# A nanobody against a DUF433 domain-containing protein

A tryptophan on one of its helices is the landmark of this site on a DUF433 domain-containing protein from the Terrabacteria group. Nearby, a second helix presents a mixture of leucines and charged side chains.

The target: MPLPWIEKSQPEWNFLVSRPHKWRKQLYIKGTKIPASTVWSGTRTNKLTPEEAAENWDIPLKAVLEAIKYCEQNRDLLKMEALEERHLLEAAGIICEPEDSH

The starting nanobody: QVQLQESGGGLVQAGGSLRLSCTASGRTISDFWMGWFRQAPGKDREFVAAIYWIFGITDNAGSVKGRFTISRDNAKNTVYLQMNSLKPEDTAVYYCAAFRPSYDNDDDYEVYWGQGTQVTVSS

A model of the two together, with the target as the first chain:
């Protein structure tokens, strides 16, 4: 299958899976392309209850709870991935439009 | 969708200071970089500074390093650019942007732009 996303189950997580990515190694919400950190950080930033977050991303409540627990256990990984993203953005010279299309 | 509103531009004498603000609305910005680009007349848009919302990781263009400071206020969903020791060459339209890697395509970035605010630095 040339397009399917490949999920790999994790023994300790019912709702988080690994997915192939060039540099992102964190887990994703099962059945979605949503990284666990998106749910965790969005919940914290918007001061959502877990129930509100589940509605916001249309995912099971238990998936939200797992994302929060996982991210709190893996803060060093998440910070390293943010630093890698910064490096990639610097290297790419973030240009939203071609130079000749101002 | 993310909507961005800049404010704080204006006319200032060389050596002076201004603080730009950019407020985000619509959806959460917790997984975005937010920052500032600028475009002077007849020149390409160039990167100025950015901050990654949740960890407070920052980056600055070399031309403004030491003079401009980016910061955030999570409660207000707002990013600030403090511009000190302004020079005439800092004259430009300053655009707020929010950006992150696309989850659907690893090679693309999702980007939202503000309308821009004019900064003019007189000699």
């Amino acid at each position: 299958m040339p397009l399917p996303w490949i999920e790999k189950s994790q023994p300790e997580w019912n709702f988080l899976v690994s997915r192939p990515h060039k540099w992102r190694k964190q887990l994703y919400i099962k059945g979605t392309k949503i990284p666990a950190s998106t749910v965790w950080s969005g919940t914290r930033t918007n001061k959502l209850t877990p129930e509100e977050a589940a509605e916001n991303w249309d995912i099971p409540l238990k998936a939200v709870l797992e994302a929060i627990k996982y991210c709190e256990q893996n803060r060093d990984l998440l910070k390293m991935e943010a630093l890698e993203e910064r490096h990639l953005l610097e290297a790419a010279g973030i240009i939203c439009e071609p130079e000749d299309s101002h | 969708q993310v909507q961005l509103q800049e404010s704080g531009g204006g006319l200032v004498q060389a050596g002076g200071s201004l603080r730009l603000s950019c407020t985000a609305s619509g959806r959460t910005i917790s997984d975005f970089w937010m920052g500032w680009f600028r475009q002077a007349p007849g020149k390409d848009r160039e990167f100025v500074a950015a901050i990654y919302w949740i960890f407070g990781i920052t980056d600055n263009a070399g031309s403004v390093k030491g003079r401009f400071t980016i910061s955030r206020d999570n409660a207000k969903n707002t990013v600030y650019l403090q511009m000190n020791s302004l020079k005439p060459e800092d004259t430009a339209v300053y655009y707020c942007a929010a950006f992150r890697p696309s989850y659907d395509n690893d090679d693309d970035y999702e980007v939202y732009w503000g309308q821009g605010t004019q900064v003019t630095v007189s000699s």

Every structure and every effect on binding here is a computed judgment, with no measurement behind it. Numbering is sequential along each chain and follows no antibody scheme. Each variant makes two replacements in the nanobody and is compared with the baseline, the best design so far.

## Asp104 to Lys and Asp107 to Asn

These CDR3 aspartates form salt bridges with the target, Asp104 to Lys33 and Asp107 to Lys22. With lysine and asparagine engineered in, the nanobody is predicted to be a looser partner. No reliable pose emerges. Removing negative charge opposite the target's lysines, while adding a positive one, plausibly costs attraction.

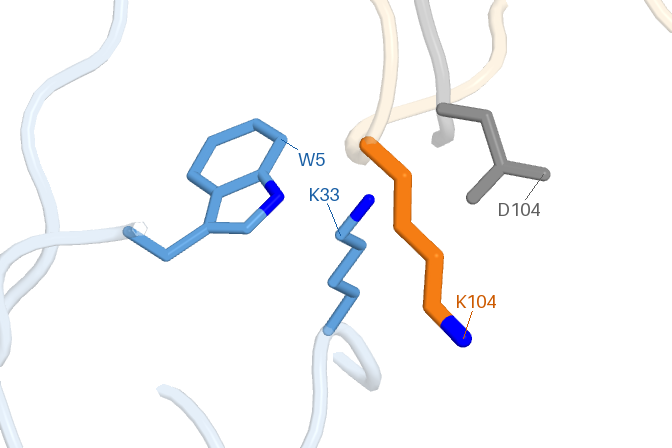
Asp104 to Lys is laid onto the earlier pose, with the old side chain gray, the new one orange, and target Trp5 and Lys33 blue. Each close-up shows one of several predicted models, with close polar atoms joined by dashes; the description keeps to bonds found in a majority of the models.

## Asp31 to Asn and Tyr109 to Arg

Asp31 in CDR1 grazes target Thr38 and Ser41, while Tyr109 in CDR3 rests on target Leu89 and Ile94. It would seem that asparagine and arginine leave predicted affinity lower. The complex is too uncertain to show which replacement is responsible.

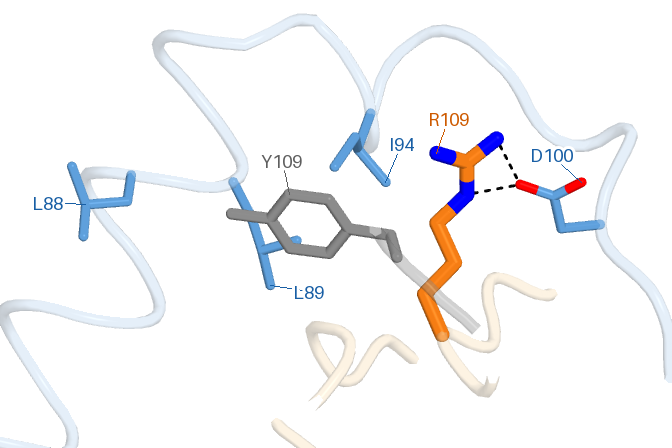
Tyr109 to Arg is shown with target Leu88, Leu89 and Ile94.

## Phe55 to Tyr and Asp59 to Gln

In CDR2, Phe55 lies against target Trp40, Leu78 and Lys79, and Asp59 touches target Arg86, close to the like charge of Glu90. The computed effect of tyrosine and glutamine is about null, so the baseline stands.

In a shifted pose, Tyr55 keeps the ring's contacts and adds target Ala82, while Gln59 hydrogen-bonds to target Glu90. That looks like better chemistry, and the contacts do not explain why it gains nothing.

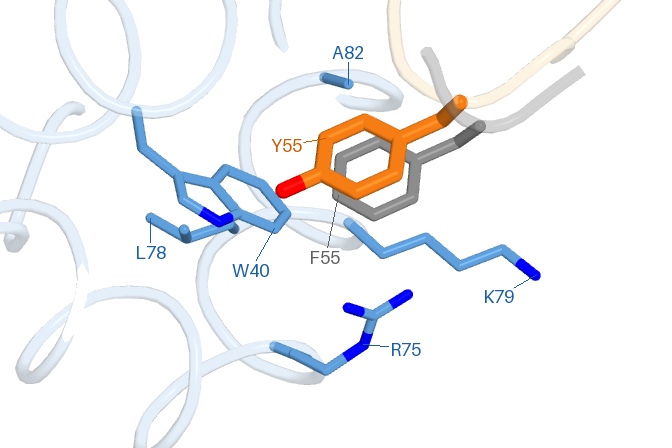
Phe55 to Tyr is shown among target Trp40, Leu78, Lys79 and Ala82.

## Asp31 to Ser and Ile57 to Lys

Asp31 skims target Thr38 and Ser41, and Ile57 in CDR2 covers target Ala82, Leu83 and Arg86. The serine and lysine variant is expected to bind about as well as the baseline, and is not kept. The nanobody shifts, with Ser31 against target Thr38 and Lys57 only brushing target Leu83. New contacts elsewhere, including a hydrogen bond from nanobody Trp53 to target Glu85, may offset the lost packing.

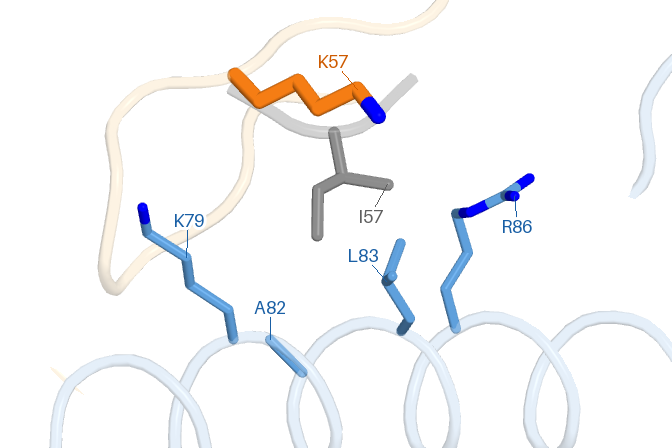
Ile57 to Lys is shown beside target Ala82, Leu83 and Arg86.

## Phe55 to Thr and Tyr109 to Phe

Threonine removes the ring lying on target Trp40, Leu78 and Lys79, while phenylalanine removes just a hydroxyl beside target Leu89 and Ile94. Predicted binding goes down, and the pose is unsettled. Losing the ring is the larger chemical change and the likelier cause.

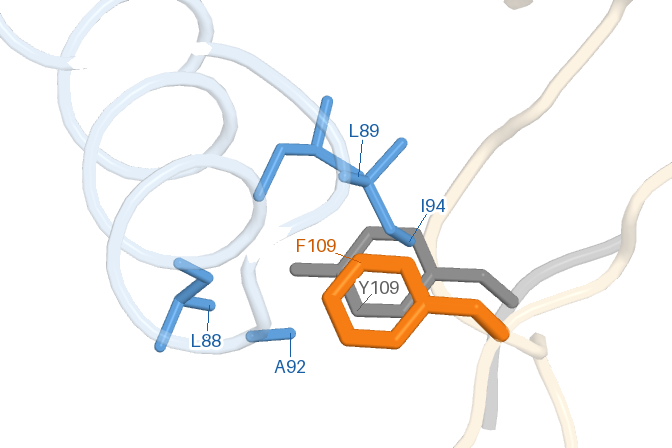
Tyr109 to Phe is shown with target Leu89, Ala92 and Ile94.

## Phe55 to Ile and Tyr109 to Glu

Here isoleucine replaces the ring beside target Trp40, and glutamate replaces the one on target Leu89 and Ile94. The pair appears detrimental to modelled binding, with no dependable pose. A branched side chain may not reproduce a flat ring's packing, and a carboxylate probably suits the nonpolar patch poorly.

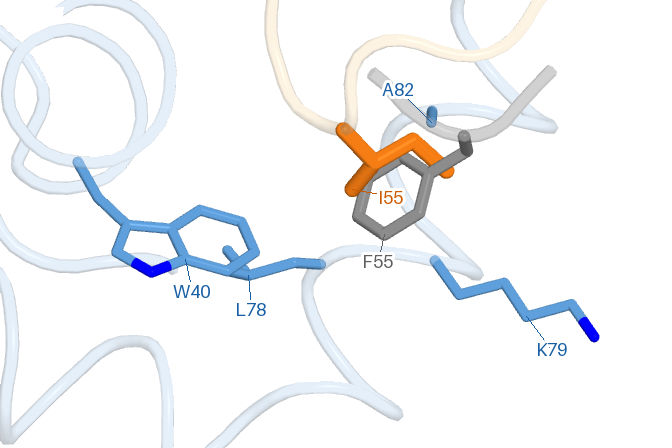
Phe55 to Ile is shown with target Trp40, Leu78 and Lys79.

## Ile54 to Glu and Tyr109 to Arg

Ile54 in CDR2 sits against target Trp40 and Ser41, and Tyr109 still covers target Leu89 and Ile94. If glutamate and arginine are built in, the target is predicted to find the nanobody a tighter partner. This variant becomes the baseline.

The pose shifts. Glu54 stays against target Trp40, hydrogen-bonds to Ser41 and forms a salt bridge with Arg44, while Arg109 pairs with target Glu85. Glutamate seems to suit this spot because its methylenes can pack while its tip reaches polar partners. Since Arg109 also appeared in a losing variant, Glu54 is the likelier contributor, though neither is tested alone.

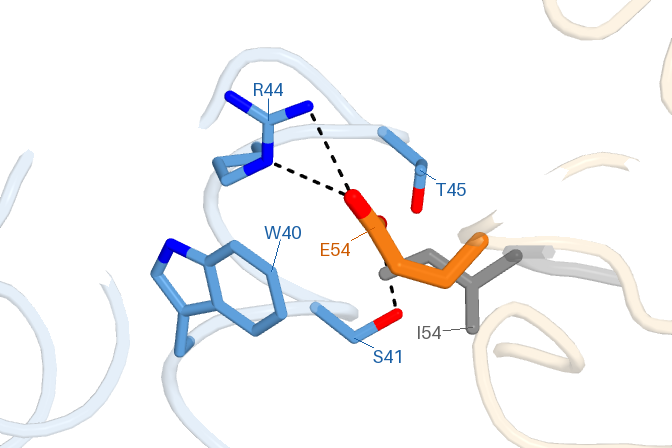
Ile54 to Glu is shown with target Trp40, Ser41 and Arg44.

## Tyr52 to Phe and Phe99 to His

Tyr52 in CDR2 contacts target Ala82, and Phe99 in CDR3 contacts target Leu89. Phenylalanine and histidine would seem to leave computed affinity far lower. No convincing pose remains, so the cost could lie in the missing hydroxyl, in histidine's fit against the leucine, or in both.

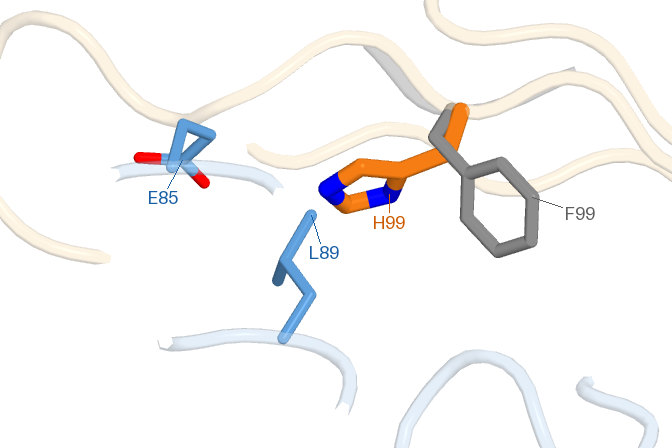
Phe99 to His is shown with target Glu85 and Leu89.

## Asp31 to Asn and Glu54 to Leu

In this baseline Asp31 hydrogen-bonds to target Thr38, and Glu54 engages target Trp40, Ser41 and Arg44. The predicted effect of asparagine and leucine is strongly unfavorable. The pose is uncertain, but leucine cannot make glutamate's salt bridge or hydrogen bond. Asn31, now in a second losing variant, may share the blame.

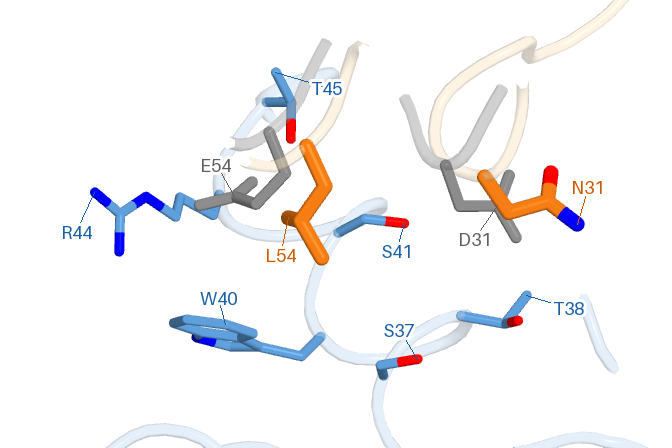
Glu54 to Leu and Asp31 to Asn are shown with target Thr38, Trp40, Ser41 and Arg44.

## Asp31 to Thr and Trp33 to Tyr

Asp31 bonds to target Thr38, while Trp33, also in CDR1, hydrogen-bonds to the backbone of target Ala82 and leans on Arg86 and Leu89. The threonine and tyrosine variant is expected to bind far less tightly than the baseline. It cannot be placed reliably. Tyrosine may be unable to match the indole's breadth and bonding geometry, although Thr31 could also matter.

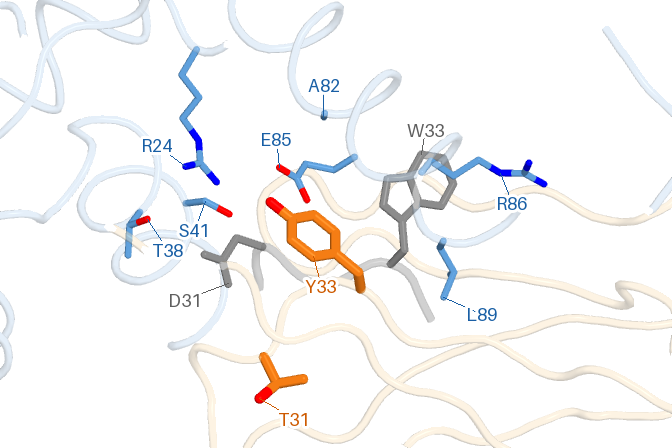
Trp33 to Tyr and Asp31 to Thr are shown with target Thr38, Ala82, Arg86 and Leu89.

## Trp33 to Glu and Tyr103 to Ile

Glutamate replaces the same indole, and isoleucine replaces Tyr103 in CDR3, which rests on target Pro35 and bonds through its backbone to target His21 and Tyr28. Modelled binding goes down sharply, leaving no trustworthy pose. Another loss involving Trp33 suggests that the indole matters, without isolating it.

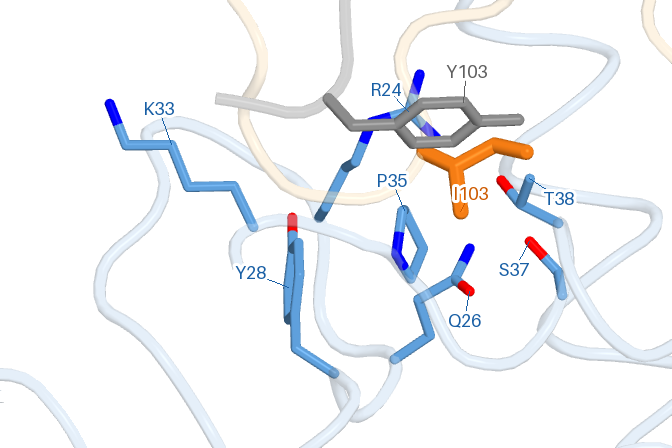
Tyr103 to Ile is laid onto the earlier pose, near target Tyr28, Pro35 and Thr38.

## Glu54 to Ser and Arg109 to Tyr

Glu54 pairs with target Arg44, and Arg109 with target Glu85. Introducing serine and restoring tyrosine appears highly detrimental to predicted binding. There is no firm pose to inspect, but losing these salt bridges is a reasonable explanation.

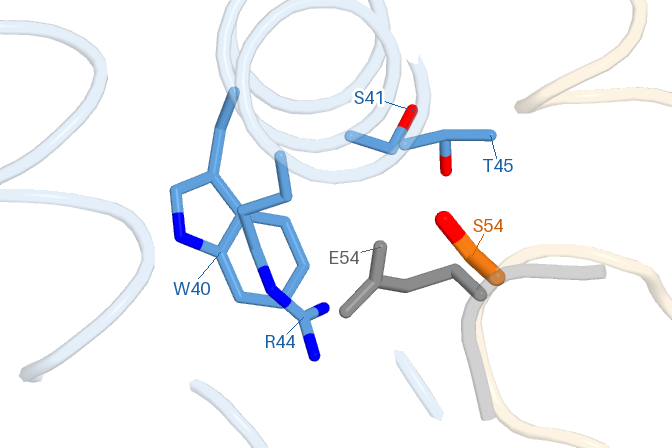
Glu54 to Ser is shown with target Trp40, Ser41 and Arg44.

## Phe55 to Val and Asn105 to Asp

Phe55 lies on target Trp40, Leu78 and Lys79, and Asn105 in CDR3 hydrogen-bonds to the target backbone at Pro20 and Lys22. With valine and aspartate, the nanobody is predicted to be a far looser partner, and its placement is unclear. Valine, like threonine and isoleucine, probably leaves the ring's space underfilled. Aspartate also lacks asparagine's hydrogen-bond donor.

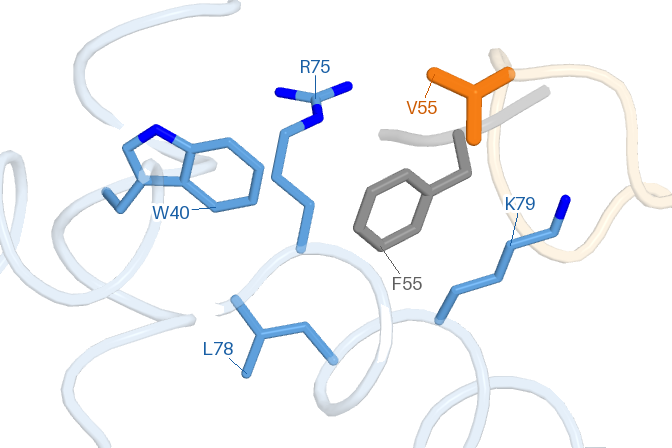
Phe55 to Val is laid onto the earlier pose, among target Trp40, Arg75, Leu78 and Lys79.

## Pro101 to Tyr and Asp108 to Lys

In CDR3, Pro101 touches target Glu85, and Asp108 has no persistent target contact. It would seem that tyrosine and lysine leave predicted affinity higher, and both are carried forward.

The pose adjusts, and Tyr101 nestles against target Trp23, Leu88 and Leu89 while its backbone hydrogen-bonds to target Arg24 and Glu85. Replacing proline supplies both a broad ring and a backbone NH, which probably explains the gain. Lys108 finds no steady partner, though its charge could act indirectly.

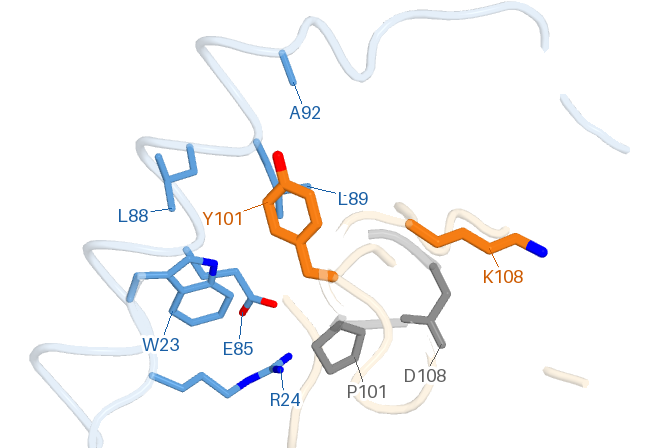
Pro101 to Tyr and Asp108 to Lys are shown with target Trp23, Arg24, Glu85, Leu88 and Leu89.

## Phe99 to Gln and Tyr103 to Glu

Phe99 meets target Leu89, and Tyr103 now spans target Ile34, Pro35 and Thr38. The computed effect of glutamine and glutamate is roughly null, and the baseline stays. Gln99 still reaches target Leu89, and Glu103 retains target Pro35. Neither ring seems essential in this setting, perhaps because nanobody Trp33 and Tyr101 pick up contacts.

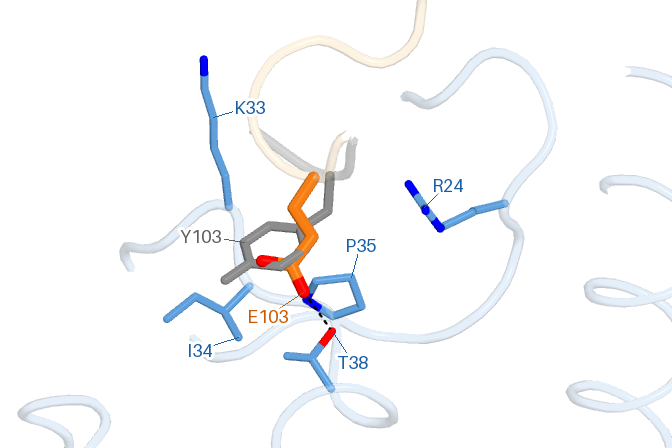
Tyr103 to Glu is shown with target Ile34, Pro35 and Thr38.

## Arg100 to Gln and Tyr101 to Arg

Arg100 in CDR3 only brushes target Glu85 and Leu89, whereas Tyr101 sits against target Trp23, Leu88 and Leu89. The glutamine and arginine variant is expected to bind much less tightly. In the shifted pose, Gln100 makes no lasting contact, and Arg101 hydrogen-bonds to target Ser37 but lies close to target Arg24. Lost aromatic packing and repulsion between the arginines are the likely costs.

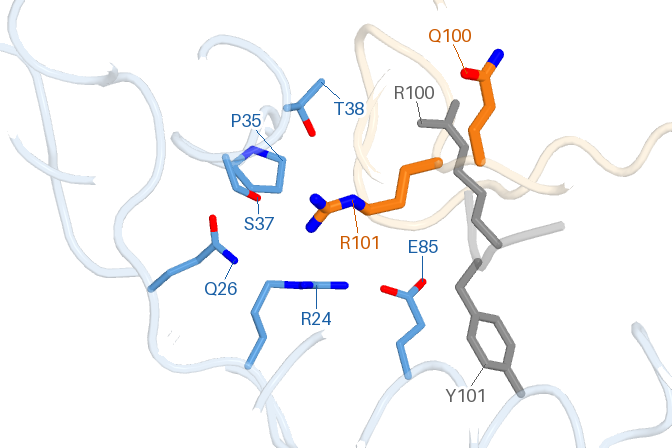
Tyr101 to Arg and Arg100 to Gln are shown near target Arg24, Pro35, Ser37 and Glu85, with the old binder laid onto the new pose.

## Glu54 to Ser and Arg109 to Tyr, with Tyr101 present

Glu54 still pairs with target Arg44, but Arg109 now lies on target Leu89 and Ile94. With serine and tyrosine, predicted binding goes down. Tyr109 keeps those same neighbors, whereas Ser54 loses the salt bridge and the contact with target Trp40, though its backbone bonds to target Arg44. That points to position 54 as the probable cause.

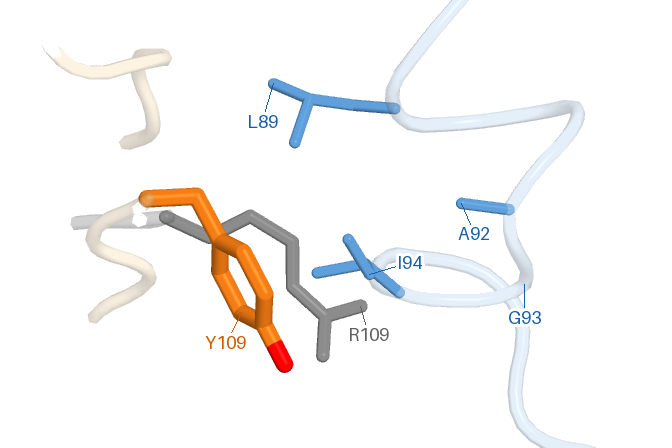
Arg109 to Tyr is shown with target Leu89, Ala92, Gly93 and Ile94.

## Ser30 to Gly and Asp104 to Glu

Ser30 in CDR1 hydrogen-bonds to the target backbone at Ser41 and Gly42, and Asp104 now only grazes target Lys33. Glycine and glutamate appear beneficial to modelled binding, and both are kept.

Gly30 makes only glancing contact with target Ser41 and Thr45, and Glu104 has no steady partner. Nanobody Tyr101 gains a hydrogen bond to the backbone of target Leu88, but other contacts are lost, and the structure offers no clear explanation.

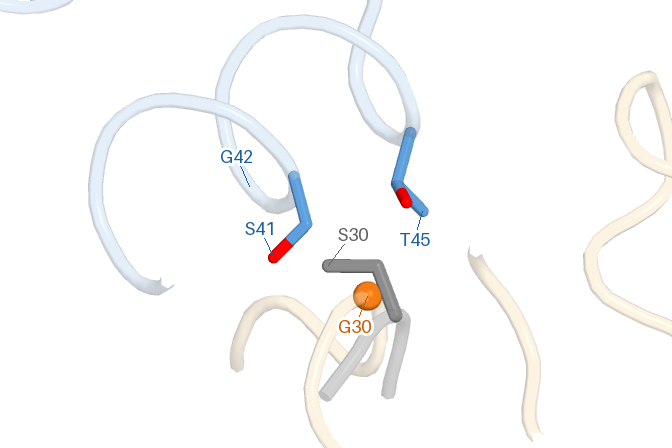
Ser30 to Gly is shown with target Ser41, Gly42 and Thr45.

## The resulting nanobody

The best design carries Ser30 to Gly, Ile54 to Glu, Pro101 to Tyr, Asp104 to Glu, Asp108 to Lys and Tyr109 to Arg. It is predicted to bind far better than the start, with a confidently modelled interface.

Its sequence: QVQLQESGGGLVQAGGSLRLSCTASGRTIGDFWMGWFRQAPGKDREFVAAIYWEFGITDNAGSVKGRFTISRDNAKNTVYLQMNSLKPEDTAVYYCAAFRYSYENDDKREVYWGQGTQVTVSS

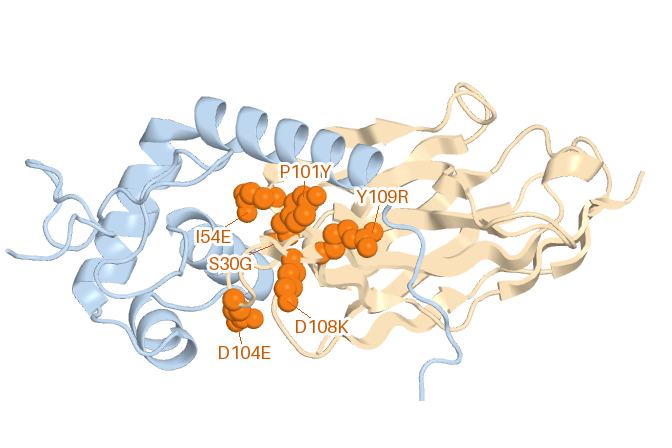
The whole final complex shows the target in pale blue and the nanobody in pale orange, with side chains that differ from the start as orange spheres.

## What this target wants

The predictions favor aromatic packing with well-placed charge beside it. Around target Trp40, they favor phenylalanine or tyrosine at nanobody position 55 and a glutamate at 54 that reaches target Arg44. Along the leucine-bearing helix, they favor nanobody Trp33 over target Ala82 and Arg86, and nanobody Tyr101 against target Leu88, Leu89 and nearby Trp23. Nanobody Arg109 and framework Phe37, Arg45 and Trp113 extend the interface over the target's stretch from Leu89 to Cys96.

Nanobody positions 57, 59, 99 and 103 tolerate some polar replacements, and Gly30 with Glu104 is favored for unclear reasons. Because replacements come in pairs, each single-position preference remains an inference. With that caution, the predictions argue against small branched residues at 55, giving up Trp33 or Glu54, asparagine at 31, and positive charges facing target Arg24 or Lys33.